# Side-chain changes in a minibinder against ribosome-binding factor A

The target is ribosome-binding factor A from a bacterium of the Terrabacteria group, possibly a single domain of it, and the binder is a helical protein of 64 residues.

Target sequence: MASIKIERLNHAFQEEISMILMTEIKDEDIKFVTITGVETTSDLSYAKVYFTVLDDTKRKSTLEALNGAASFIRGKLAERVEVRHTPELKFIYDTSIEYGNHIDEIIDNINKEENK

Starting binder: RSRLERRQRRFALWIEQQLRLNPGLSLEFLREQFEEAFKDSSEDERREALEYFRQALERIAAAQ

Co-folded model of the target and the binder:
């Protein structure tokens, strides 16, 4: 069971990694990548970074590009999140996204949320 | 057709995340991203995706 501290760190990592990919990466294979979750070990050694891609035919190339850039991304993350140790990053497909109905349910629920 | 529907939904998810993290993104930037995301789609597919994209932006704006 992840601690509240680790869960808050996972959320921060998800947001900061997303911004790094958008603003600091110009790789053609790293486009339209959505970070869907982060799971960091309690000793901060490793973080699994789950993602989806726009086009399923680019899963392999995007996965290779993300993990090939992992050291660069980790360096930028260390500048953005103050933590005793910035974990090594391992990018993993989010296989739950392969079920398109799940994405539809998330979007539909957001659309039906009360605004007031 | 399920491929187009998945692409539309994944693009909307990506847009939602980008706008949540940076609400100041311009419509021009978002349109450029749409054109890139659907550059290999047929004219009919792009027309359908554009309508979905407009609806997604309206939903995001209403949630703010």
């Amino acid at each position: 069971m992840a601690s509240i501290k680790i869960e808050r760190l996972n959320h921060a990592f998800q947001e900061e990694i997303s911004m790094i990919l958008m603003t600091e990466i110009k790789d053609e294979d790293i486009k339209f990548v959505t970070i869907t979750g982060v799971e960091t070990t309690s000793d901060l050694s490793y973080a699994k970074v789950y993602f989806t891609v726009l086009d399923d035919t680019k899963r392999k190339s995007t996965l290779e590009a993300l993990n090939g850039a992992a050291s660069f991304i980790r360096g930028k993350l260390a500048e953005r999140v103050e933590v005793r140790h910035t974990p090594e990053l391992k990018f993993i497909y989010d296989t739950s996204i392969e079920y398109g109905n799940h994405i539809d349910e998330i979007i539909d629920n957001i659309n039906k949320e009360e605004n007031k | 057709r399920s491929r187009l529907e998945r692409r539309q939904r994944r693009f909307a998810l990506w847009i939602e995340q980008q706008l949540r993290l940076n609400p100041g993104l311009s419509l021009e930037f978002l349109r450029e991203q749409f054109e890139e995301a659907f550059k290999d789609s047929s004219e009919d597919e792009r027309r359908e995706a554009l309508e979905y994209f407009r609806q997604a932006l309206e939903r995001i704006a209403a949630a703010q």

The site on the target comprises a helix bearing Glu15, Ser18, Met19 and Met22, a loop and strand running from Lys31 to Ile35, and a segment from Val53 to Asp56. The binder's first helix lies across these, while its second helix meets the target around Phe32. All structures and binding effects described here are computed; none has been measured.

Each candidate is made from, and compared with, the template, meaning the best design so far.

## R7M/R10N/Q18A

Predicted binding is improved by R7M/R10N/Q18A, all in the first helix, and this candidate becomes the template. Met7 trades the arginine's salt bridge to target Asp55 for packing against Leu54 and Asp55. Asn10 gives up a salt bridge to target Asp56 but hydrogen-bonds to the backbone of Leu54 as well as Val53. Ala18 touches target Met22, as the glutamine did. The binder also shifts, and this comparison alone cannot apportion the credit.

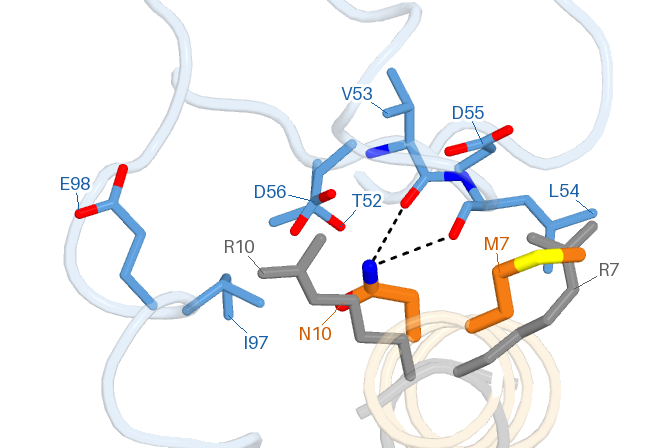
R10N and R7M near target Val53, Leu54, Asp55 and Asp56, with old side chains in gray, new ones in orange and target residues in blue. Throughout, dashed lines are the polar contacts of just the one model drawn; the text counts only contacts that most of the models share.

## N10S

With N10S, computed binding goes down. Serine keeps the hydrogen bond to the target's Val53 backbone but loses the one to Leu54, along with the packing against Val53, probably because it is too short. In the shifted pose, binder Arg6 gains a salt bridge to target Glu98, apparently without compensating. The template keeps Asn10.

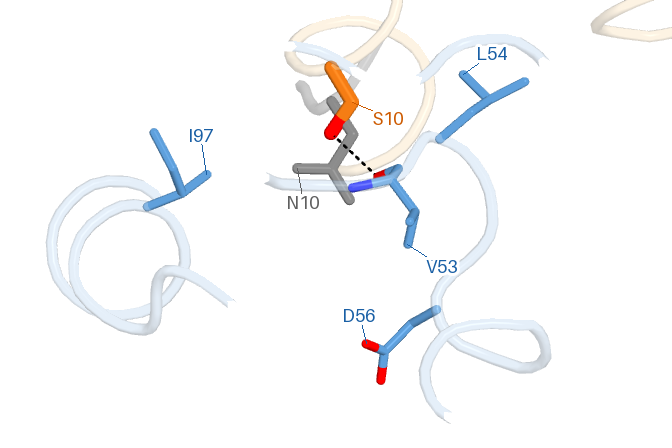
N10S beside target Val53, Leu54, Asp56 and Ile97.

## A12G

A12G leaves predicted binding essentially unchanged and is not carried forward. Neither alanine nor glycine makes a lasting target contact at this first-helix position, although binder Arg3 picks up a contact with target Thr57. Glycine generally destabilizes helices, but no cost is evident here.

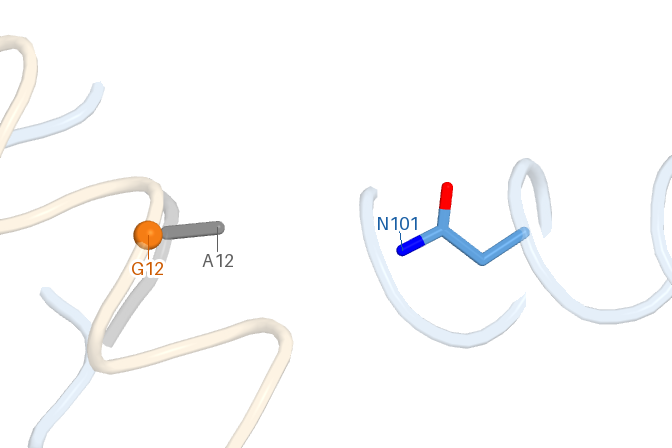
A12G with target Asn101.

## E51V

The modelled interaction gets stronger with E51V, which joins the template. Position 51 lies in the binder's third helix, and neither residue has a persistent partner on the target, so the contacts do not explain the gain. An indirect effect is conceivable, such as removing negative charge from a binder that faces several acidic residues.

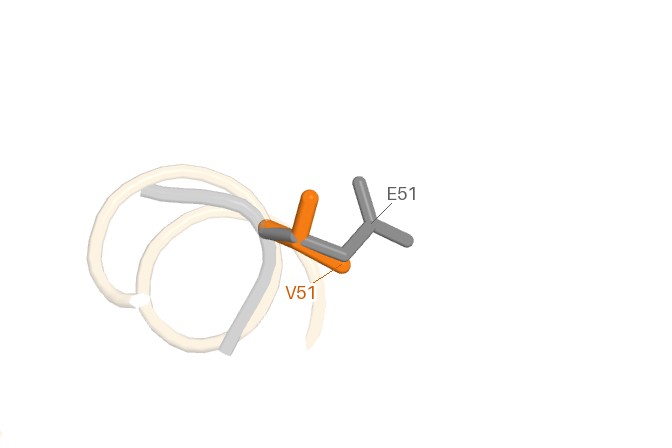
E51V, with no target residue near enough to be drawn.

## R6K

R6K is predicted to weaken binding greatly, so Arg6 stays. This first-helix arginine lies against target Asp56 and forms a salt bridge with it, whereas lysine only grazes Leu54, Asp56 and Glu98. The binder moves, and its Asn10 loses the hydrogen bond to the Leu54 backbone. Positive charge alone seems insufficient; arginine's broad guanidinium group may hold this end of the helix in place.

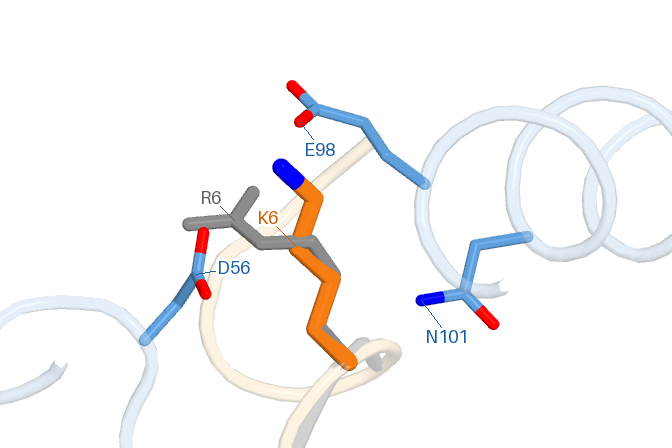
R6K near target Asp56, Glu98 and Asn101, with the old binder laid onto the new pose.

## M7R

Restoring the starting residue with M7R sharply reduces predicted binding. The salt bridge to target Asp55 returns, but the pose shifts: binder Arg6 no longer rests against Asp56, and Asn10 loses its packing and hydrogen bond with Leu54. Methionine, which is retained, probably suits the hydrophobic Leu54 better and lets its neighbours settle against the loop.

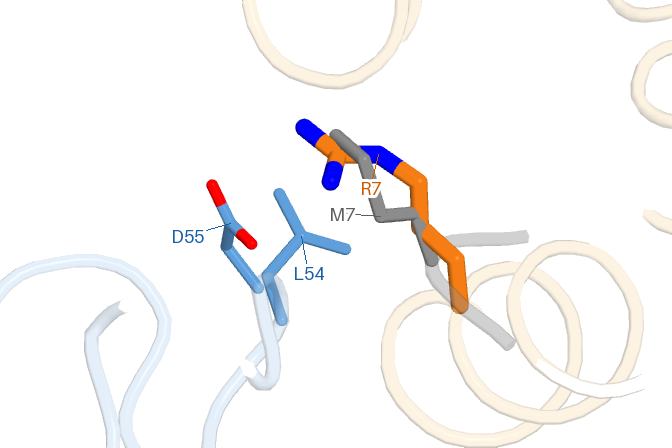
M7R beside target Leu54 and Asp55.

## F11Y

F11Y is expected to hurt binding severely and is discarded. Tyrosine contacts target Phe32 and Leu54 as phenylalanine does, and only the contact between binder Ala37 and Leu54 disappears. That hardly explains so large an effect, though a hydroxyl group may be costly to bury among these nonpolar side chains.

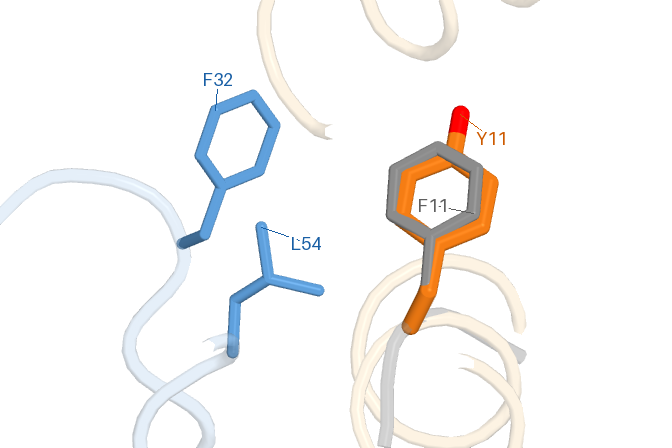
F11Y with target Phe32 and Leu54, the old binder superimposed on the new pose.

## F11M

Computed binding goes down steeply with F11M. Methionine reaches target Leu54 but not Phe32, the pose alters, and binder Trp14 leaves target Val33. Taken with the tyrosine result, this suggests that the patch prefers a ring that is entirely nonpolar. Phe11 remains in the template.

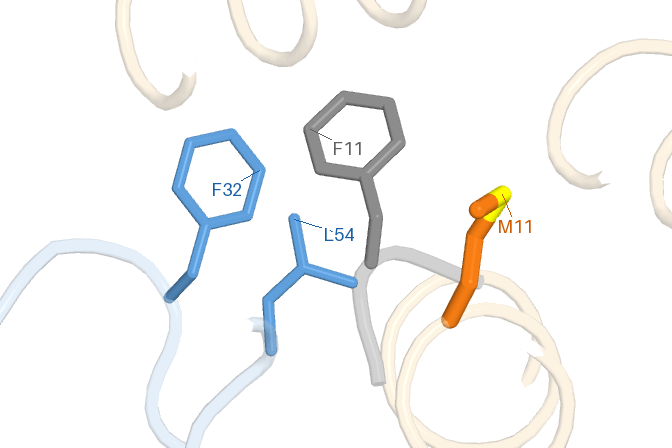
F11M beside target Phe32 and Leu54.

## Q17V

Q17V weakens the modelled interaction and is not kept. From the first helix, Gln17 hydrogen-bonds to target Ser18 and to the backbone of Val33 and Ile35, while lying against Ser18, Met22 and Thr34. Valine touches Thr34 and Ile110, but its side chain cannot form hydrogen bonds. New contacts in the shifted pose, including a salt bridge from binder Lys39 to target Glu28, appear not to replace the amide's network.

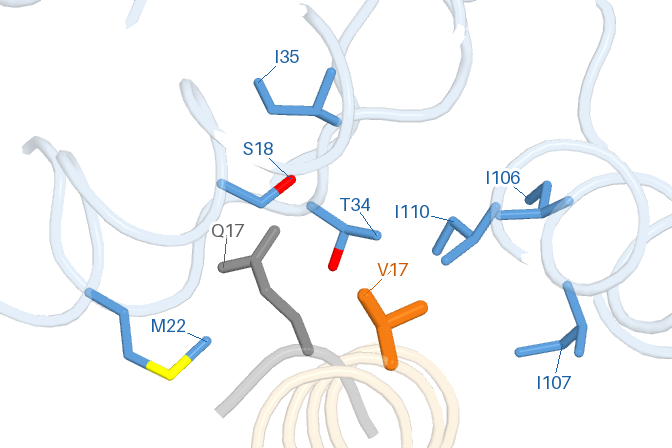
Q17V among target Ser18, Met22, Thr34, Ile35 and Ile110.

## N10S with Val51 present

Applied to the template that now carries Val51, N10S greatly reduces predicted binding. Serine still touches target Leu54, but this time it bonds to the backbone of neither Val53 nor Leu54. The binder shifts, and the backbone hydrogen bond from its Trp14 to target Thr34 is lost as well. Asn10 is retained, and its reach may help to position the whole helix.

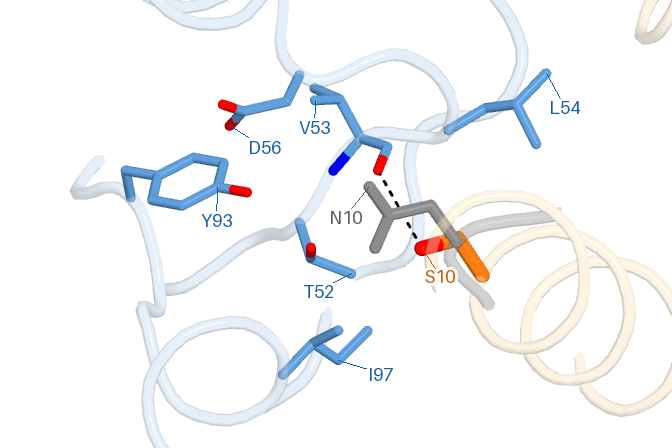
N10S near target Thr52, Val53, Leu54 and Asp56.

## R1Q/Q8I/Y52R

Computed binding stays about level with R1Q/Q8I/Y52R, and the template is unchanged. None of the original residues engages the target consistently. In the new pose, first-helix Ile8 rests on target Ile103, while terminal Gln1 brushes Glu98 and Gly100, and third-helix Arg52 brushes Ile103 and Ile107. Extra contact with the target's C-terminal region thus brings no evident net benefit in this combination.

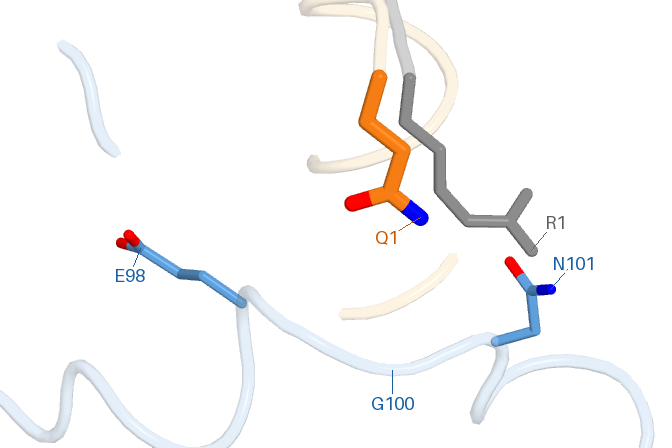
R1Q near target Glu98, Gly100 and Asn101, with the old binder overlaid on the new pose.

## N10R

The reversion N10R makes the modelled interaction much weaker and is rejected. Arginine regains the salt bridge to target Asp56 and still bonds to the Val53 backbone, but loses the Leu54 hydrogen bond and the packing against Val53. Binder Arg6 also stops lying against Asp56, perhaps because the arginines compete. A compact amide seems to fit this backbone better than either a longer or a shorter side chain.

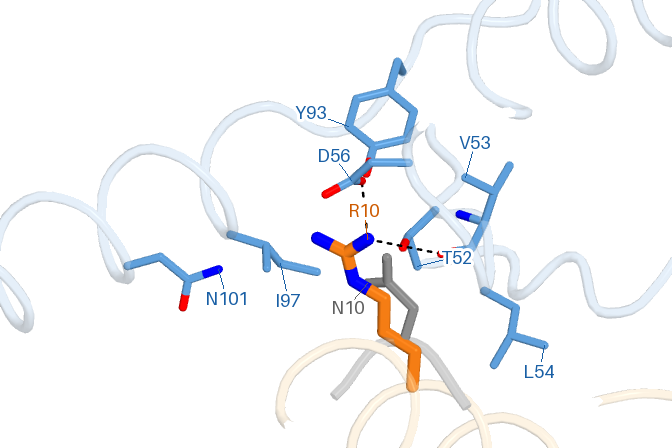
N10R with target Val53, Leu54, Asp56 and Tyr93.

## R3F/L21I/E36N

Predicted binding is greatly reduced by R3F/L21I/E36N, which is set aside. In the template, Arg3 forms a salt bridge with target Asp55, Leu21 lies on Glu15, Ser18 and Met19, and Glu36 pairs with Lys31 and touches Phe32. The candidate cannot be placed reliably on the target, so its contacts are unknown and no single change can be blamed.

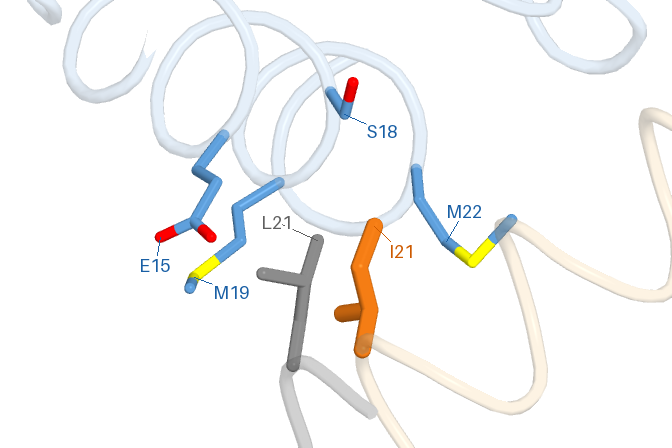
L21I with target Glu15, Ser18, Met19 and Met22.

## E36W

E36W, in the second helix, is expected to hurt binding. Tryptophan lies against target Lys31 and Phe32 and removes a negative charge from beside Glu28, but it forfeits the Lys31 salt bridge. Binder Gln33 gains a hydrogen bond to Lys31, while Trp14 loses contact with Val33. The charge pair may be worth more than the added bulk, and Glu36 stays.

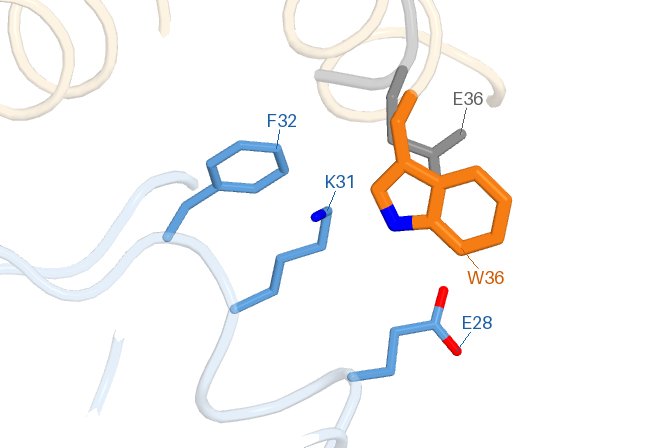
E36W beside target Glu28, Lys31 and Phe32.

## N10R/A18Q/L27E

Together, N10R/A18Q/L27E lower computed binding, and none is adopted. Arg10 again exchanges the hydrogen bond to target Leu54 for a salt bridge to Asp56. Gln18 keeps the contact with target Met22, although binder Trp14 loses its own, and position 27 in the second helix has no regular partner before or after. Arg10 is the likeliest cause, but the contacts do not explain why the loss is smaller than with N10R alone.

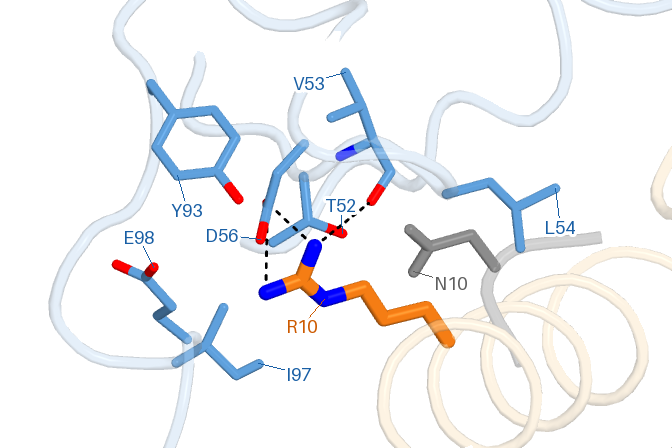
N10R near target Val53, Leu54, Asp56 and Glu98.

## R1T/Q17F/Q33I

R1T/Q17F/Q33I is predicted to weaken binding markedly, so the template stands. Phe17 touches target Thr34 and Thr36 but lacks the glutamine's hydrogen bonds. Thr1 stays out of the interface, and Ile33 preserves the contact with target Phe32. As the binder shifts, its Phe11 parts from Phe32. The Q17V result points to position 17 as a contributor, although Q17F is not tested alone.

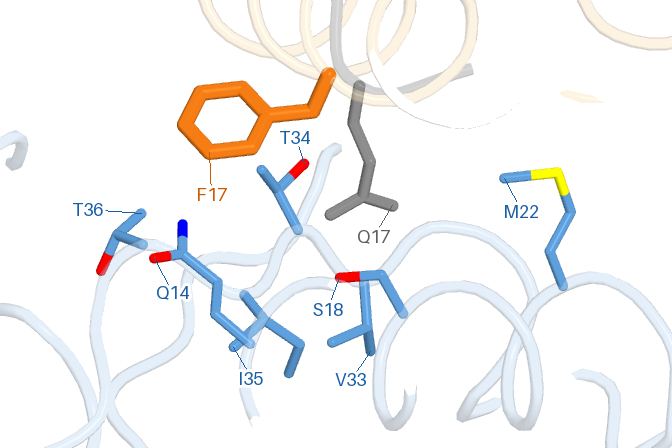
Q17F among target Ser18, Val33, Thr34, Ile35 and Thr36.

## A18V

With A18V, predicted binding is about the same, and alanine is kept. Valine also touches target Met22, and binder Asn22 gains a contact with Met19. However, binder Trp14 and Gln17 lose Met22, and Leu21 loses Ser18. The larger side chain seems merely to redistribute the packing along the target helix.

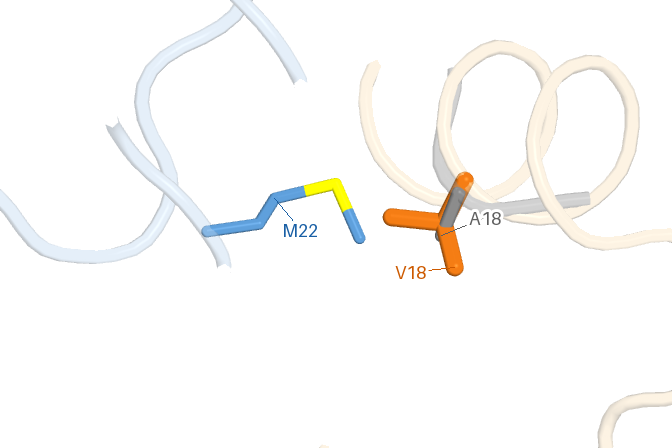
A18V beside target Met22.

## The final design and what the target favors

The best design overall carries R7M/R10N/Q18A/E51V. Its predicted binding is much improved over the start, and its interface is modelled with confidence.

Final binder: RSRLERMQRNFALWIEQALRLNPGLSLEFLREQFEEAFKDSSEDERREALVYFRQALERIAAAQ

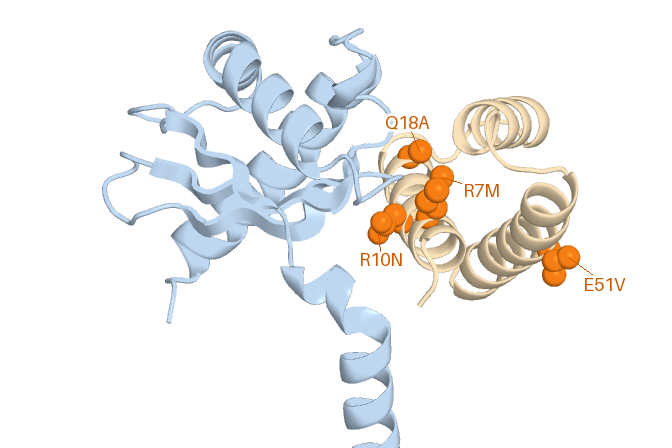
The final complex, with the target in pale blue, the binder in pale orange and side chains that differ from the start as orange spheres.

The predictions favor a first helix that offers amides to the target's backbone: Asn10 for Val53 and Leu54, and Gln17 for Val33 and Ile35. Around these they favor nonpolar packing, with Met7 against target Leu54 and Phe11 against Phe32 and Leu54. Binder Trp14 and Leu21 extend the interface onto the target helix, though neither is changed alone, and position 18 accepts alanine or valine.

Charge appears useful at particular places, namely Arg6 opposite target Asp56 and Glu36 opposite Lys31. Away from the interface, valine is preferred to glutamate at position 51, for reasons the contacts leave open.

The predictions disfavor arginine at binder positions 7 and 10, despite the salt bridges it forms, as well as serine at 10, valine at 17 and tryptophan at 36. Even seemingly mild replacements, lysine at 6 and tyrosine or methionine at 11, are expected to weaken binding greatly.